The target is an AraC family transcriptional regulator from Prevotellaceae.

Target sequence: MDLAYTSEELADSEQSSANRDVSAYSRPTSLSAERCEEIGRLLDEWCSEQGYKDSAVNMLSLSYTLHVSKNELTRYFDQCLGSTFRVWLSDIRFNAAKEMMKNFPDYSNDVISAECGFSARTQLYRIFKTKLGCTPTAWREGQM

Starting binder sequence: GAIPPLSEAAIARYYAAIRAGDPTIRQRFRDLGASDEDIDAILRLGRRGSAEAFLPLMRFVEQQ

Folding the sequences together gives this model.
Amino acid sequence: MDLAYTSEELADSEQSSANRDVSAYSRPTSLSAERCEEIGRLLDEWCSEQGYKDSAVNMLSLSYTLHVSKNELTRYFDQCLGSTFRVWLSDIRFNAAKEMMKNFPDYSNDVISAECGFSARTQLYRIFKTKLGCTPTAWREGQM
Amino acid sequence: GAIPPLSEAAIARYYAAIRAGDPTIRQRFRDLGASDEDIDAILRLGRRGSAEAFLPLMRFVEQQ
């Protein structure tokens, strides 16, 4: 009769505790270590396919690609990595930029920035200043 | 999620508007409640993908 029936899945299986756990509904649930590892593997694969080169990637497009909801992906970055999507992506692109600079010393910083998915060269300059305290040009000169 | 459930026919009409370059399409998605960031992804994926791919995309967006 009162089908306060929610369609699924969650707790609809057996919810003896859900009867009393209203506060659990209002608070985000921590990800298990196993789930952190699973999402991390999906992101590692996405990076190995160079997904970070897409300068237009955002939380919805990434979540759709991985088949992980936006809320769960946000919890992953926060709880499993202690970071955010934007900081994590910037770090991935930074590491890719350093590798490309070493492998293609004749590429300009503009080419490196575009190829690694930065929206503008100023983003490349900022991440080098933040991470290393120097410009990309100075770093490249020190690697020669 | 951010947008209400839509019929398959409504989803097909949104897809057709994207493909036709409807200049009001971003506002139409705002009227559904989507954020501008989400609309960026919806339009990009809709422009790149097929009509058949747009239905599961919109079902996914409804669940967010």

All structures and outcomes here are computed predictions, and none has been measured in a lab.

## Variant 1: Leu57

What happens when L57F puts an aromatic ring into the binder's fourth helix?

Result: The variant is predicted to bind better and becomes the parent. Leu57 rests against target Tyr64 alone, whereas Phe57 reaches both Tyr64 and Leu60. Binder Ala41 and Leu45 lose touch with target Ser61, but bridging two hydrophobic side chains apparently outweighs that loss.

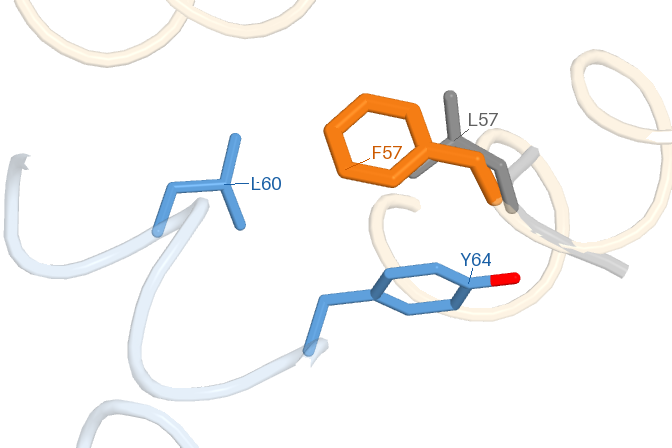
L57F beside target Leu60 and Tyr64, with the old side chain in gray, the new one in orange and target residues in blue. These views use one predicted model apiece and draw its polar contacts as dashes; a bond that most other predictions lack is treated as absent in the text.

## Variant 2: Ala41

How does A41I, a larger hydrophobic side chain in helix 3, fare?

Result: It comes out far behind in the prediction. In the parent, the methyl group of Ala41 sits against target Leu60. With isoleucine, the binder cannot be placed reliably on the target, which suggests too little room for the extra bulk.

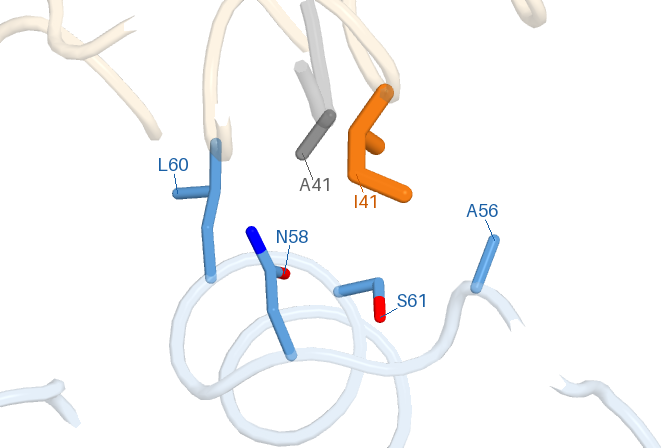
A41I with target Ala56, Asn58, Leu60 and Ser61.

## Variant 3: Asp40

D40E lengthens an acidic side chain in helix 3 by one carbon. What follows?

Result: This variant is expected to be a weaker binder, so Asp40 stays. The aspartate only grazes target Asn58, and the glutamate makes no consistent contact. Losing so faint a touch does not clearly explain the decline.

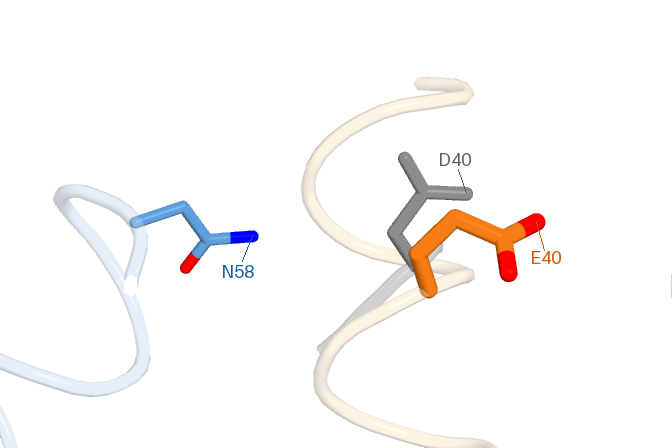
D40E near target Asn58.

## Variant 4: Glu37

What does E37I do by trading an acid in helix 3 for a branched hydrocarbon?

Result: Predicted binding is much worse. Glu37 lies against target Asn58 and hydrogen-bonds to it through the backbone, while the variant has no dependable bound arrangement. Isoleucine has the same backbone atoms, so the trouble probably lies in its shape or the missing charge.

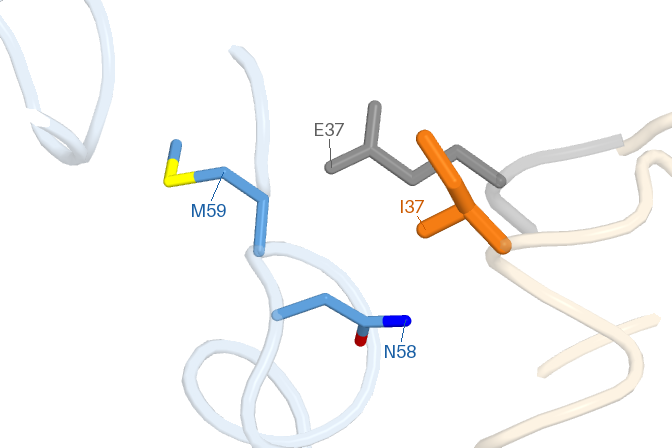
E37I with target Asn58 and Met59.

## Variant 5: Phe60

F60V keeps a helix 4 position hydrophobic but makes it smaller. How does it compare?

Result: It falls far behind the parent in the prediction. The Phe60 ring spreads across target Leu60, Ser63 and Tyr64, and with valine no convincing complex emerges. Valine is probably too short to cover that surface.

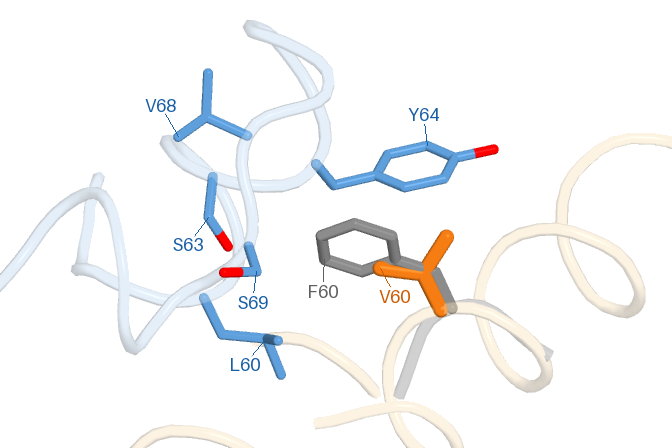
F60V laid onto the parent's pose, with target Leu60, Ser63, Tyr64, Val68 and Ser69.

## Variant 6: Arg13

What is the effect of R13E, a charge reversal in helix 1?

Result: The variant is predicted to bind far better and takes over as the parent. Neither Arg13 nor Glu13 keeps any contact with the target, so the contacts do not explain the gain. An effect on the binder's own fold or overall charge is possible, but remains a guess.

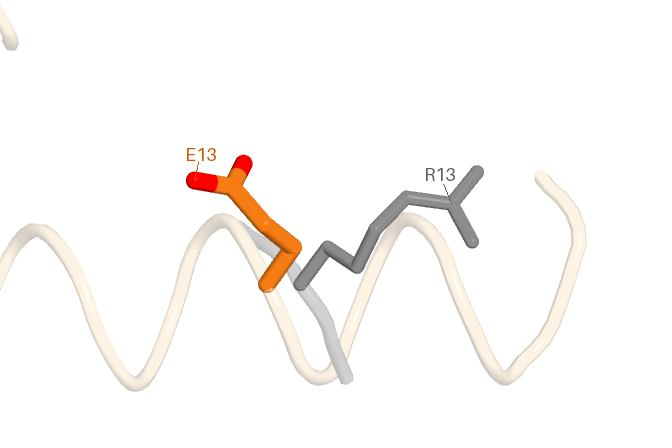
R13E, with no target residue near enough to draw.

## Variant 7: Leu45

Where does L45M, with its flexible, unbranched side chain in helix 3, leave the design?

Result: It comes out about level in the prediction, and Leu45 is kept. The leucine has no lasting target contact in this parent, while methionine reaches target Tyr64. An added contact does not necessarily bring an advantage.

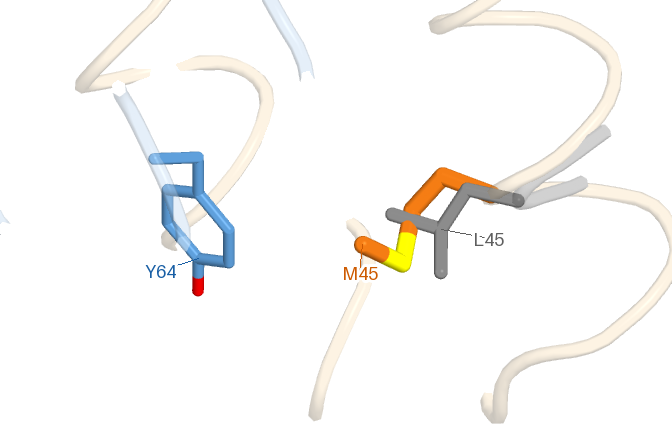
L45M beside target Tyr64.

## Variant 8: Ala41

A41T adds a hydroxyl and a methyl group. Which way does the prediction move?

Result: The variant is predicted to bind worse. Thr41 keeps alanine's contact with target Leu60, also touches Ser61 and hydrogen-bonds to Asn58. The setback is milder than with isoleucine, but the new interactions seem not to repay the cost of fitting a larger side chain.

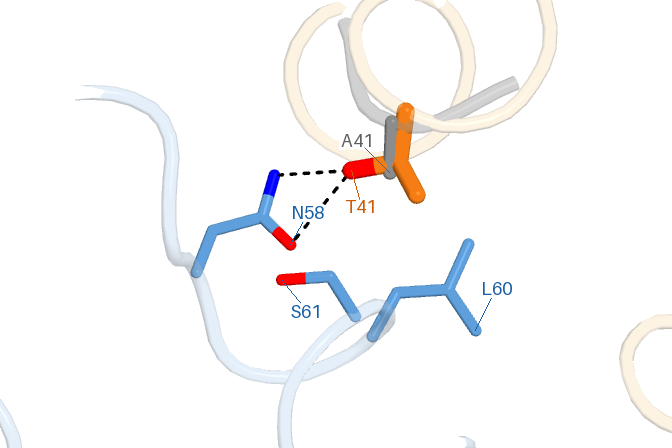
A41T with target Asn58, Leu60 and Ser61.

## Variant 9: Arg44

What comes of R44V, which swaps a long, positive side chain in helix 3 for a short, nonpolar one?

Result: It comes out ahead in the prediction and is the new parent. Arg44 forms a salt bridge with target Asp54 and leans on Ala56. Val44 keeps the Ala56 contact, and binder Arg48 takes over the bridge, while binder Gln64 loses some packing against target Lys70. The gain may come from dividing the nonpolar and charged roles between two residues a helical turn apart.

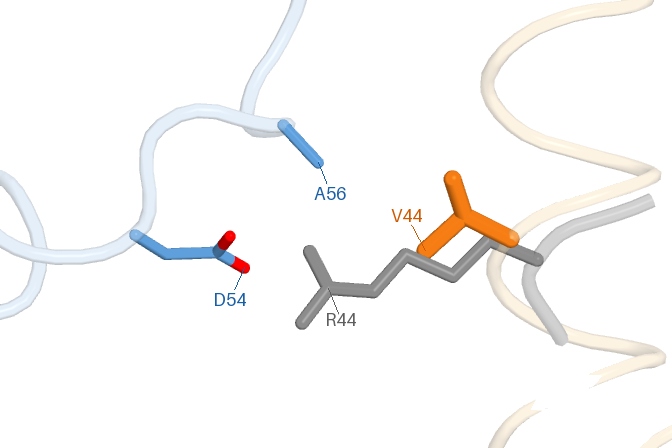
R44V with target Asp54 and Ala56.

## Variant 10: Gln64

How does the binder respond to Q64Y, an aromatic residue in its C-terminal loop?

Result: It is expected to be a much weaker binder. Gln64 touches target Ser69 and hydrogen-bonds to the backbone of Lys70. Tyr64 bonds to the backbone of target Leu60 instead and lies against Leu60, Ser63 and Lys70. These new contacts appear to be a poor substitute for glutamine's hold on Ser69 and the Lys70 backbone.

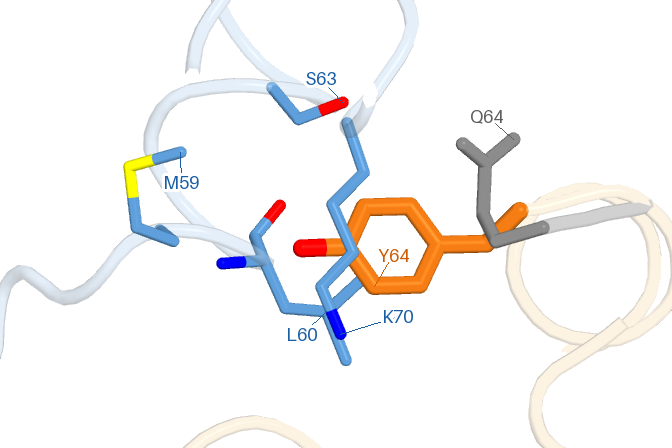
Q64Y, with the parent laid onto the new pose, near target Met59, Leu60, Ser63 and Lys70.

## Variant 11: Ala41

A41V brings in a side chain shaped like threonine but wholly nonpolar. What is the outcome?

Result: Binding is predicted to be far worse. Where Ala41 fits against target Leu60, valine leaves the binder's placement uncertain. Crowding is again the likely cause, and threonine may have softened it through a hydrogen bond that valine cannot make.

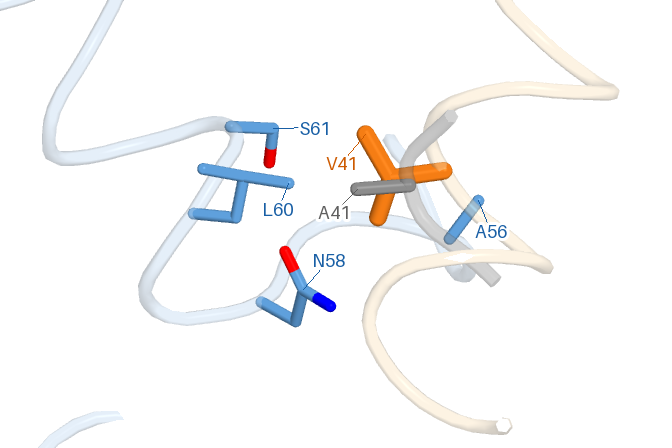
A41V among target Ala56, Asn58, Leu60 and Ser61.

## Variant 12: Phe57

What happens when F57G replaces this helix 4 ring with glycine?

Result: The variant lands far behind in the prediction. Phe57 spans target Leu60 and Tyr64, and without it no trustworthy complex is found. Glycine has no side chain to cover them, and its flexibility may also loosen the helix.

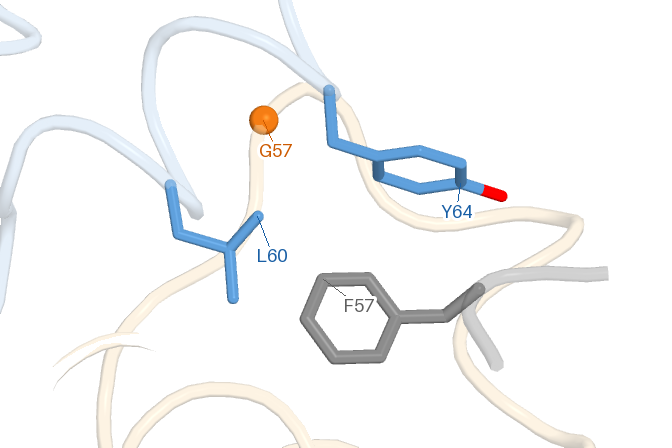
F57G overlaid on the parent's pose, with target Leu60 and Tyr64.

## Variant 13: Ala41

Leucine branches farther from the backbone than valine or isoleucine. How does A41L do?

Result: A much weaker binder is expected. The parent's fit, with Ala41 on target Leu60, gives way to an ill-defined complex. Leucine suits helices well, so size looks like a better explanation than branching near the backbone.

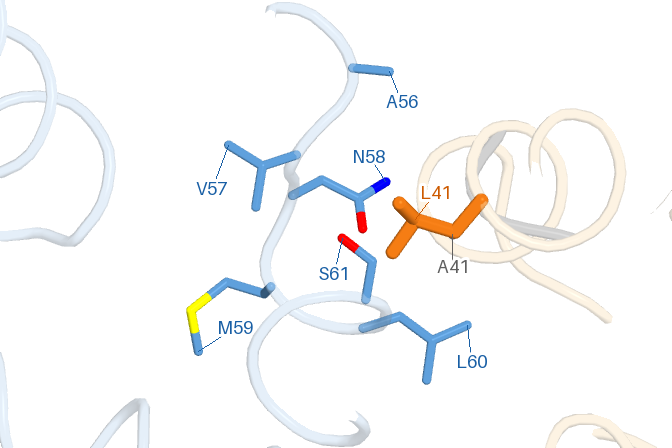
A41L placed on the parent's pose, with target residues Ala56 through Ser61.

## Variant 14: Pro56

What does P56E do by exchanging a rigid proline in helix 4 for a flexible acid?

Result: Predicted binding is essentially unchanged, and the parent keeps Pro56. Both residues merely brush target Tyr64, which fits a position at the edge of the interface.

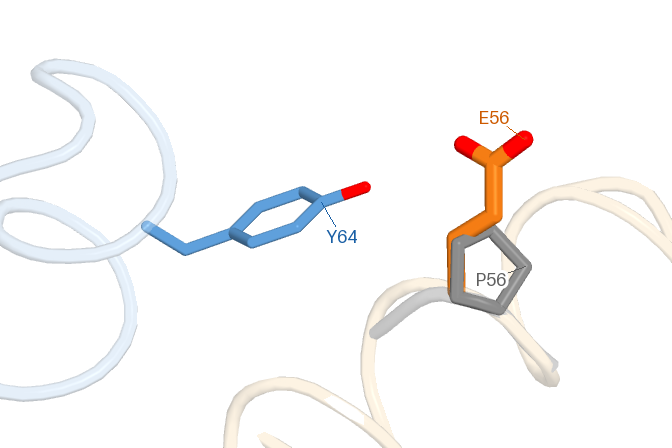
P56E near target Tyr64.

## Variant 15: Val61

V61K gives helix 4 a longer side chain with a positive tip. How does it fare?

Result: It is predicted to bind much worse. Val61 is one of several binder residues surrounding target Leu60, and the lysine variant has no well-defined position on the target. A charged group is probably costly to bury in this hydrophobic cluster.

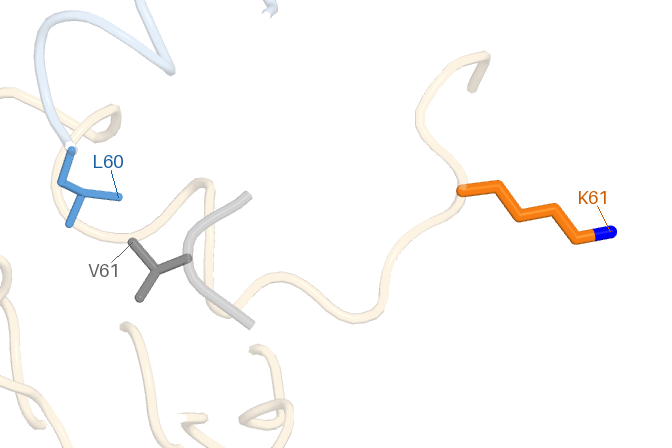
V61K laid onto the parent's pose beside target Leu60.

## Variant 16: Gln64

What is the effect of Q64N, which keeps the amide on a side chain one carbon shorter?

Result: The variant comes out behind in the prediction. Asn64 still touches target Ser69 but lacks glutamine's hydrogen bond to the Lys70 backbone. The amide seems to need the longer reach.

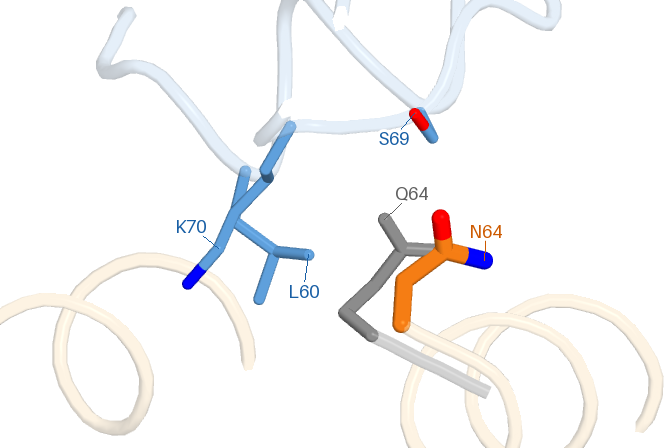
Q64N with target Leu60, Ser69 and Lys70.

## Variant 17: Ala41

How does a short acidic side chain, introduced by A41D, compare with alanine?

Result: It trails the parent by a wide margin in the prediction. No reliable bound structure is obtained. Aspartate would bring both bulk and charge to the spot where Ala41 meets target Leu60, and either could be responsible.

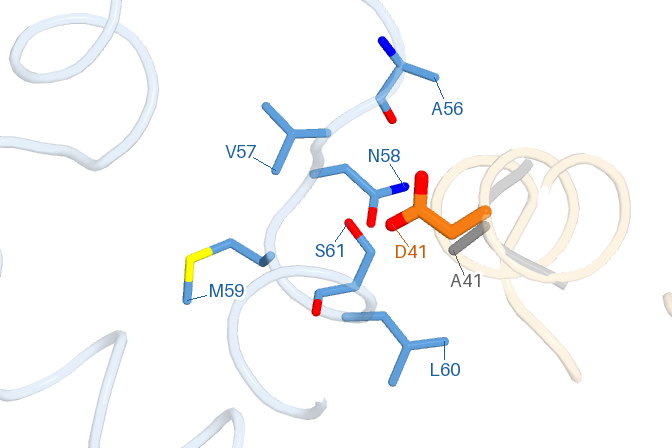
A41D overlaid on the parent's pose, with target residues Ala56 through Ser61.

## Variant 18: Asp38

D38E keeps a negative charge in helix 3 and extends its reach. What follows?

Result: The variant is expected to be a far weaker binder. Asp38 lies against target Leu60 and forms a salt bridge with Lys70. Glu38 keeps only the Leu60 contact. Binder Glu37 picks up the bridge, touches target Leu60 and bonds to its backbone, while binder Ala41, Phe57 and Val61 all lose Leu60. One extra carbon appears to shift the interface and break up its hydrophobic cluster.

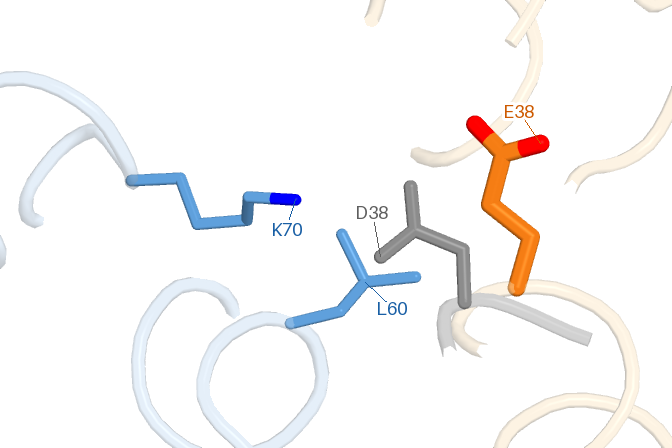
D38E with target Leu60 and Lys70.

## Variant 19: Pro5

What does P5S do in the loop near the binder's N-terminus?

Result: It is predicted to bind about as well as the parent, so Pro5 stays. Neither proline nor serine makes a consistent contact with the target.

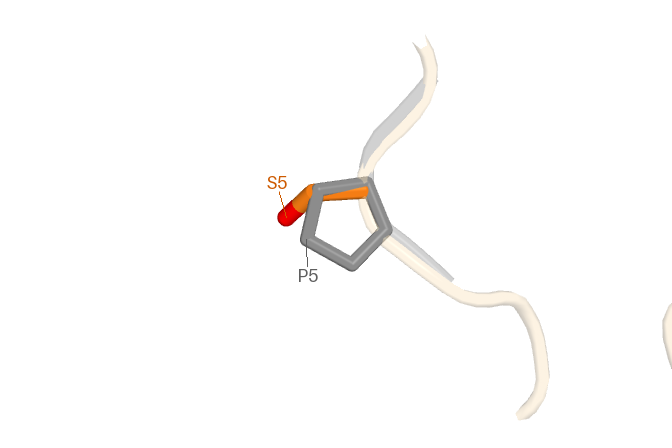
P5S, with no target residue close enough to show.

## The best design and what the predictions favor

The best design carries R13E+R44V+L57F. It is predicted to bind far better than the starting binder, and its interface is modelled with confidence.

Final sequence: GAIPPLSEAAIAEYYAAIRAGDPTIRQRFRDLGASDEDIDAILVLGRRGSAEAFLPFMRFVEQQ

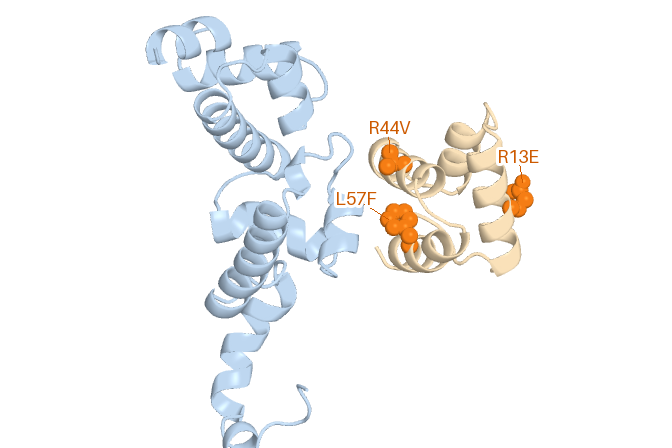
The whole final complex, with the target in pale blue, the binder in pale orange and the side chains changed from the start as orange spheres.

The predictions favor a close hydrophobic fit around target Leu60 and Tyr64: aromatic rings at binder positions 57 and 60, a nonpolar valine at 61 and a small alanine at 41, which beats every larger replacement tried.

Around this core, they favor polar side chains of particular lengths. Binder Glu37 meets target Asn58, Asp38 pairs with target Lys70, and Gln64 reaches target Ser69 and the Lys70 backbone. A compact valine at binder position 44 suits target Ala56, with binder Arg48 supplying the charge for target Asp54. Away from the interface, glutamate is strongly preferred to arginine at binder position 13, for unclear reasons, while the changes tried at 5, 45 and 56 make little difference.

The predictions argue against enlarging binder position 41, removing either ring, putting a charge at 41 or 61, replacing Glu37 with isoleucine or Gln64 with tyrosine, and even the modest length changes D38E, D40E and Q64N.